# Fitting a minibinder to a LuxR family regulator

A surface that mixes hydrocarbon with charge poses a chemical problem: a binder must displace water from the nonpolar parts without stranding the polar groups beside them. The site here, on a LuxR family transcriptional regulator from Pseudonocardiaceae, is such a surface. Every structure and binding outcome below is computed, and none is measured.

Target sequence: MTATEHYTVVSLGALAAELLEQARTQHARRTARTVVSSTSMRATVIALAEGAQLAEHDAPAAATVHVLTGRVRLHTEDREWMLEGGELVQVPPQRHGLDALTDATVLLTVALR

Starting binder, 87 residues: NKLSEEDIKYMEKLIREIYPGKLSEKEFKIVKSIFKKVIENDLDDKEIEKLLKEYGPELSKLLKKKGIFELIIDIDEIINKIQQKNQ

In silico complex, binder last:
């Protein structure tokens, strides 16, 4: 089922589980699927197998990370946030990274300009 | 490994789907070159960031809108879709 085109309902739980299975066989041990794509926003499910990382990067304009399952560590040079399923945080404006402390899935939502 | 001609055409289609109407011809060629290099050489996140800095001002406008974080995620998605198609 293609997401994003006709305002269709996405089962985040089912998609997250599918992507996590696929992440385990990817070289980076992570994968992603965009579920909402419009001129003003994007929402992407990211699956990370335990120990996988998104290394520190420059921040997007505005974004949130919402943990669907598992545990992750969002970090900047000076701070960290430990997040579990059901929790959400706004991505900080500094360079940041994301570490999967367990098998984990997150929803990244980005406001576009 | 080098992407086949078929994989490259598929990657181009995916890039256009991710960035509908947002990329100039020049920006599309840059994005394609970056994604191809990342995928064919198995670049990690640190190597990707270094590569993006070499493109400097040409990517400044694109990076302000999307950020490096989201570009890396787009590359992850494209890798997954190419691999699923080739299974």
């Amino acid at each position: 089922m293609t997401a994003t085109e006709h305002y269709t309902v996405v089962s985040l739980g089912a998609l997250a589980a599918e992507l996590l299975e696929q992440a385990r066989t990817q070289h980076a041990r992570r994968t992603a699927r965009t579920v909402v794509s419009s001129t003003s926003m994007r929402a992407t499910v990211i699956a990370l197998a335990e120990g996988a990382q998104l290394a520190e990067h420059d921040a997007p304009a505005a974004a949130t990370v919402h943990v669907l399952t598992g545990r992750v560590r969002l970090h900047t040079e000076d701070r960290e946030w430990m997040l579990e399923g059901g929790e959400l945080v706004q991505v900080p404006p500094q360079r940041h990274g994301l570490d999967a402390l367990t098998d984990a899935t997150v929803l990244l939502t980005v406001a576009l300009r | 490994n080098k992407l086949s001609e078929e994989d490259i055409k598929y990657m181009e289609k995916l890039i256009r789907e991710i960035y509908p109407g947002k990329l100039s011809e020049k920006e599309f060629k840059i994005v394609k070159s970056i994604f191809k290099k990342v995928i064919e050489n198995d670049l990690d996140d640190k190597e990707i960031e270094k590569l993006l800095k070499e493109y400097g001002p040409e990517l400044s406008k694109l990076l302000k809108k999307k950020g490096i974080f989201e570009l890396i995620i787009d590359i992850d998605e494209i890798i997954n879709k190419i691999q699923q198609k080739n299974q």

Each candidate is made by editing the running best, initially this starting binder, and is compared with it.

## The binder's loop and the nearby end of helix 3

Swap in Asp42His and the design becomes a stronger predicted binder. This loop position rests against target His27 with either side chain. A histidine ring may suit that neighbor better than a carboxylate, although contacts also shift elsewhere, with binder Gln84 gaining a hydrogen bond to target Gln22. His42 is carried forward.

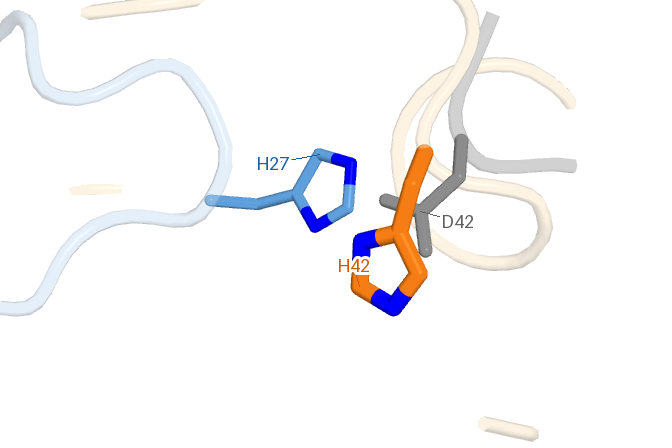
Asp42His beside target His27, with the old side chain gray, the new one orange and the target's residues blue. The close-ups each come from a single predicted structure, whose polar contacts are dashed; some don't hold up in repeat predictions, and the text doesn't count them.

For Asp45Lys, the computed verdict is strongly destabilizing for binding. In helix 3, binder Asp45 forms a salt bridge with target Arg30 and a hydrogen bond to the backbone of target Ala55. With lysine, no reliable bound arrangement emerges, plausibly because a positive charge now faces the arginine. Asp45 stays.

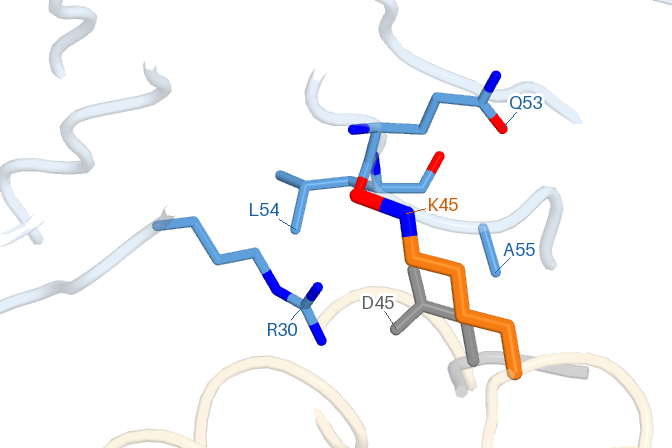
Asp45Lys with target Arg30, Gln53, Leu54 and Ala55.

## Around target Arg42

Introducing Asp74Ala is expected to lower binding sharply. Binder Asp74, in helix 4, pairs with target Arg42, whereas alanine makes no lasting contact with the target. Losing that salt bridge is the likely cost, and the edit is dropped.

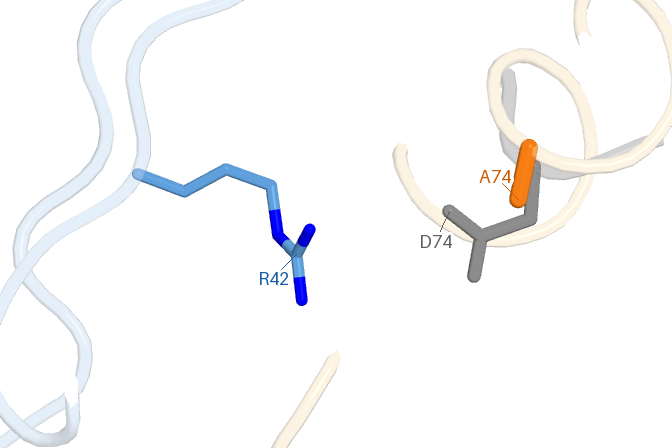
Asp74Ala beside target Arg42.

The Ile18His edit is roughly neutral for predicted affinity. In helix 1, the isoleucine lies against target Met1, while histidine only grazes target Thr34 and Arg42. Neither arrangement appears to offer an advantage, and the running best is unchanged.

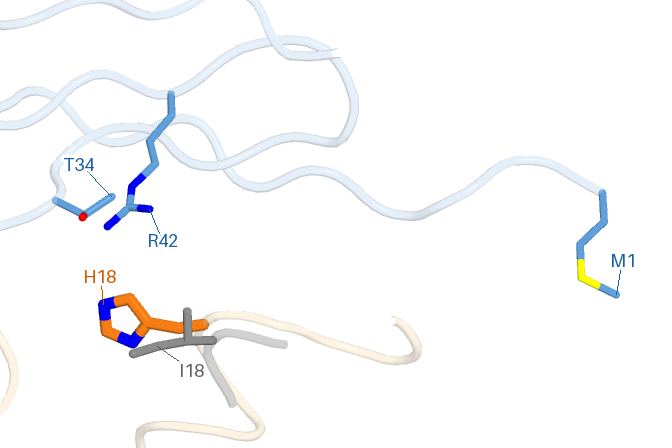
Ile18His with target Met1, Thr34 and Arg42.

Swap in Lys66Phe and the modelled binding becomes far stronger. The helix 3 lysine holds a positive charge close to target Arg42. Phenylalanine instead packs against that arginine and target Leu112, and Arg42 gains a salt bridge with binder Glu70 and a hydrogen bond to the backbone of binder Ile18.

Arginine offers a flat face and a hydrocarbon stem as well as a charge, so an aromatic ring can be a good neighbor. Relief of repulsion and added packing probably both contribute. This candidate becomes the running best.

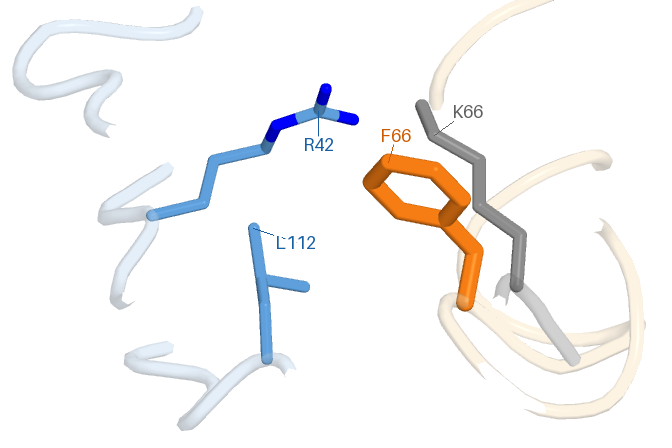
Lys66Phe with target Arg42 and Leu112.

## Beside target His27

For His42Asp, the computed verdict is destabilizing for binding. With Phe66 in place, the restored aspartate hardly reaches target His27, where the histidine sits against it. This reversal supports the idea that contact between the rings is useful, and His42 remains.

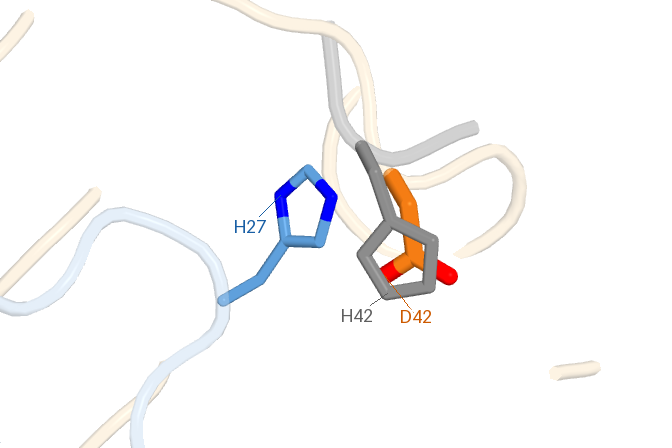
His42Asp beside target His27.

## Helix 4 near target His57

Introducing Ile72His/Asp74Tyr is predicted to lower binding greatly. Binder His72 keeps the isoleucine's contact with target His57 and adds target Leu54. Binder Tyr74 replaces the salt bridge to target Arg42 with a hydrogen bond and lies against Arg42 and target Thr44, and the binder shifts position.

As with Asp74Ala, losing the negative charge could explain the result, but His72 may share the blame. Neither edit is kept.

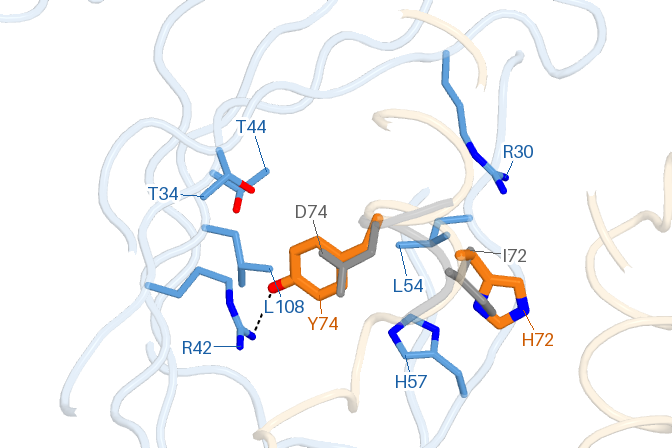
Ile72His/Asp74Tyr with target Arg30, Thr34, Arg42, Thr44, Leu54, His57 and Leu108.

The Ile68Tyr edit reduces predicted affinity. Isoleucine only brushes target His57 and Asp58, and tyrosine presses against both. However, binder His42 loses its contact with target His27, and binder Lys53 loses a salt bridge with target Asp58. The larger ring may gain local packing at the expense of the wider fit, and Ile68 stays.

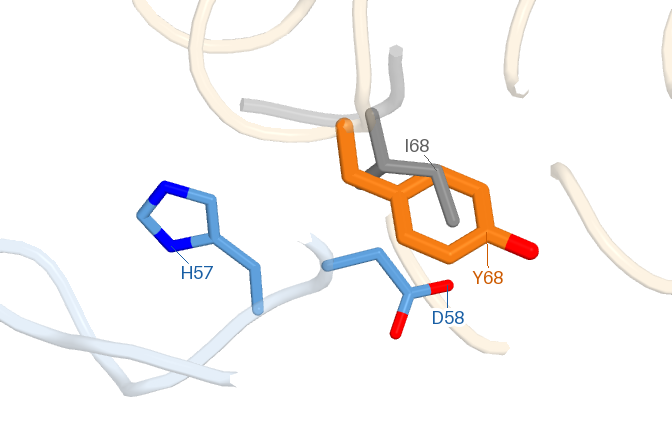
Ile68Tyr with target His57 and Asp58.

## The charged side chains of helix 3

Swap in Lys64Arg and the candidate is expected to bind much like the running best. Neither side chain engages the target consistently, and the charge is conserved, so there is little reason for a difference. The edit is not adopted.

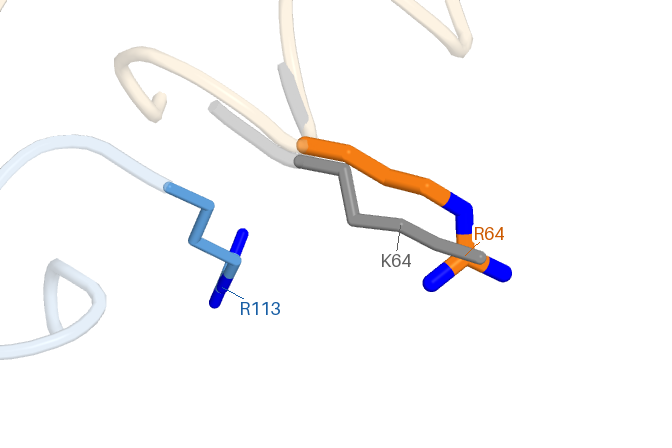
Lys64Arg with target Arg113.

For Lys53Leu, the computed verdict is about neutral for binding. The lysine forms a salt bridge with target Asp58 but also lies near positively charged target Arg95. Leucine has no persistent partner on the target, so an attraction and a repulsion disappear together and may cancel. Lys53 stays.

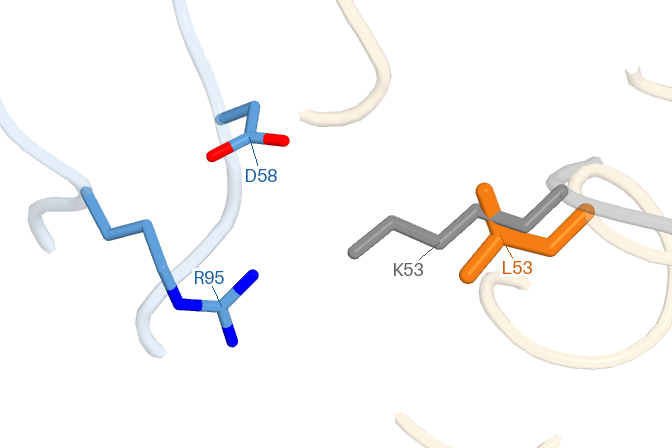
Lys53Leu with target Asp58 and Arg95.

Introducing Glu49Arg lowers modelled binding by a large margin. Glutamate pairs with target Arg95, despite sitting near negatively charged target Asp58. Arginine hydrogen bonds to target His57 and the backbone of target Glu56, but brings its positive charge close to Arg95. Those bonds apparently cannot repay turning an attraction into a repulsion, and Glu49 is retained.

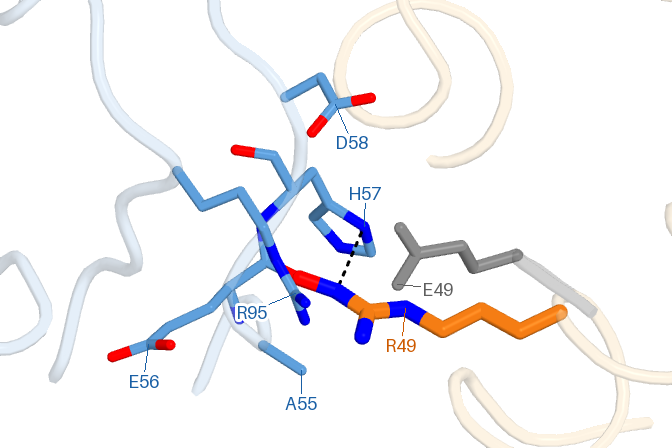
Glu49Arg with target Ala55, Glu56, His57, Asp58 and Arg95.

The Lys65Ser edit leaves predicted affinity about the same. Lysine rests on target Leu112 and hydrogen bonds to the backbones of target Thr39 and Arg113, while serine only skims Leu112 and Arg113. Bonds made by a flexible lysine may be worth little when water can replace them. The running best is unchanged.

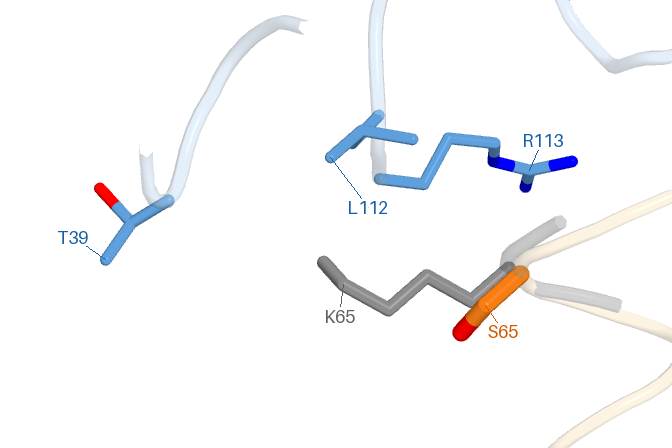
Lys65Ser with target Thr39, Leu112 and Arg113.

## Along helix 4 and the target's strands

Swap in Phe69Tyr/Ile79Ser and the design becomes a weaker predicted binder. Either ring at binder position 69 contacts target Leu54 and His57, but tyrosine exchanges target Leu108 for target His96. Serine at binder position 79 gives up most of the isoleucine's contact with target Gln26. The added ring hydroxyl, the lost packing or both could be responsible, and the pair is discarded.

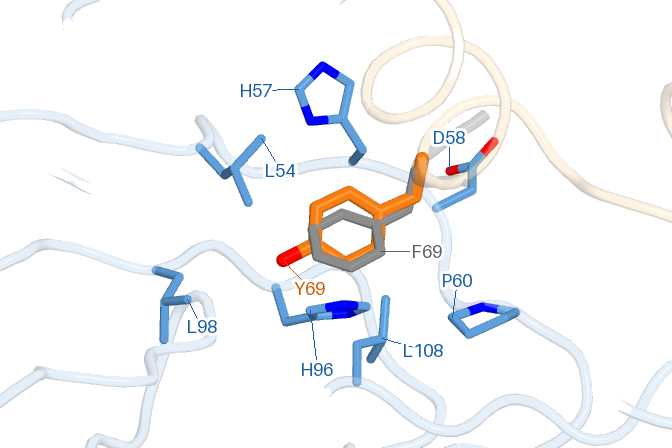
Phe69Tyr with target Leu54, His57, Asp58, Pro60, His96, Leu98 and Leu108.

For Ile73Glu/Ile79Leu, the computed verdict is severely destabilizing for binding. In the running best, binder Ile73 sits on target Ile46 and Leu54, and binder Ile79 on target Gln26. The candidate has no dependable bound structure from which to read new contacts. Burying a carboxylate against hydrocarbon is the likelier culprit, although neither edit is tested alone. Both are dropped.

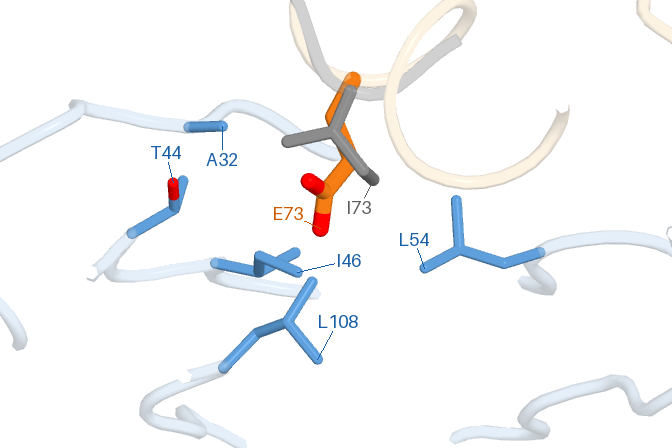
Ile73Glu with target Ala32, Thr44, Ile46, Leu54 and Leu108.

Introducing Ile18Gln/Glu70Leu is predicted to raise binding. Binder Gln18 keeps this position's backbone hydrogen bond to target Arg42 and adds a hydrogen bond to target Thr34. Binder Leu70 gives up the glutamate's salt bridge with Arg42 and settles against target Val110.

Binder Asp74 still pairs with Arg42, which may make the glutamate dispensable. The gain could come from either edit or both, and they enter the running best together.

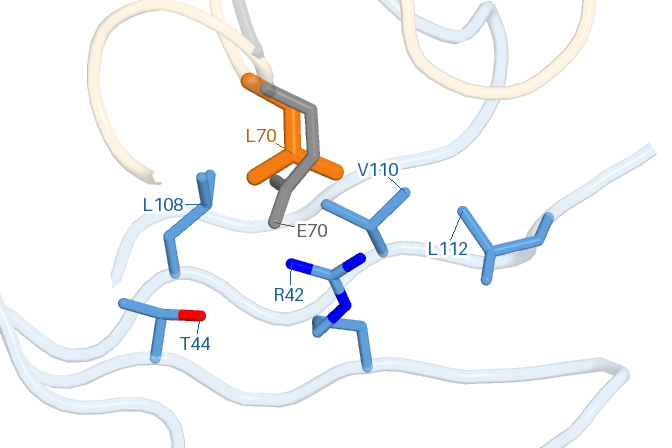
Glu70Leu with target Arg42, Thr44, Leu108, Val110 and Leu112.

The Lys29Gln/Asn80Thr pair reduces predicted affinity. Binder position 29, in helix 2, makes no regular target contact with either residue. Binder Asn80 hydrogen bonds to target Gln22, Thr31 and Arg33, whereas threonine keeps only the Thr31 bond and leans on Gln22. The thinner polar network is the more likely cause, though an indirect effect of Lys29Gln cannot be excluded. Neither edit is kept.

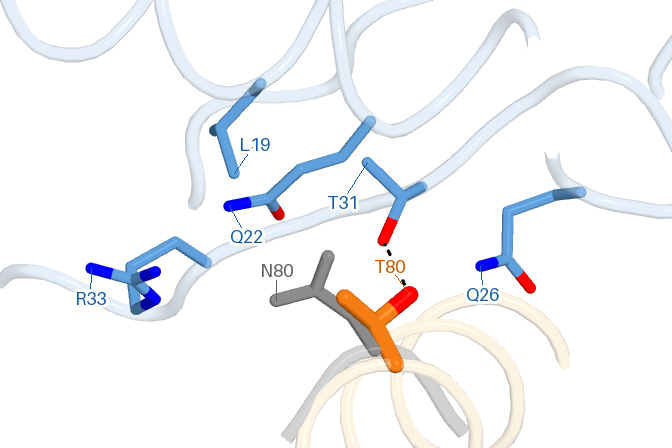
Asn80Thr with target Leu19, Gln22, Gln26, Thr31 and Arg33.

## The whole interface

The best design overall carries Ile18Gln/Asp42His/Lys66Phe/Glu70Leu and is predicted to bind far better than the starting binder.

Final sequence: NKLSEEDIKYMEKLIREQYPGKLSEKEFKIVKSIFKKVIENHLDDKEIEKLLKEYGPELSKLLKKFGIFLLIIDIDEIINKIQQKNQ

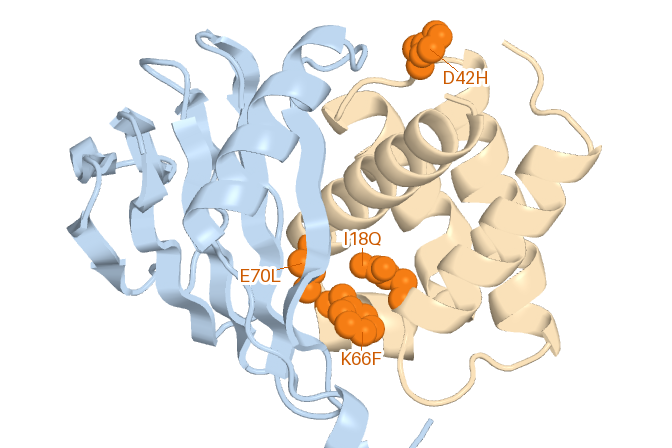
The whole final complex, with the target pale blue, the binder pale orange and the side chains that differ from the start shown as orange spheres.

The predictions favor a nonpolar center, with binder Phe69 and Ile73 covering the patch around target Ile46 and Leu54, and an aromatic ring at binder position 66 against target Arg42 and Leu112. Around it they favor acids facing the target's arginines: binder Asp45 for Arg30, Glu49 for Arg95 and Asp74 for Arg42.

They also prefer histidine at binder position 42, beside target His27. Paired edits give less direct support for leucine at binder position 70 and hydrogen bonding amides at positions 18 and 80, and the same caution applies to Phe69 and Ile73. Binder positions 53, 64 and 65 tolerate the replacements tried.

The predictions argue against removing or reversing the negative charges at binder positions 45, 49 and 74, leaving a positive charge at 66, bringing polar groups into the nonpolar center, and placing a bulky tyrosine at 68.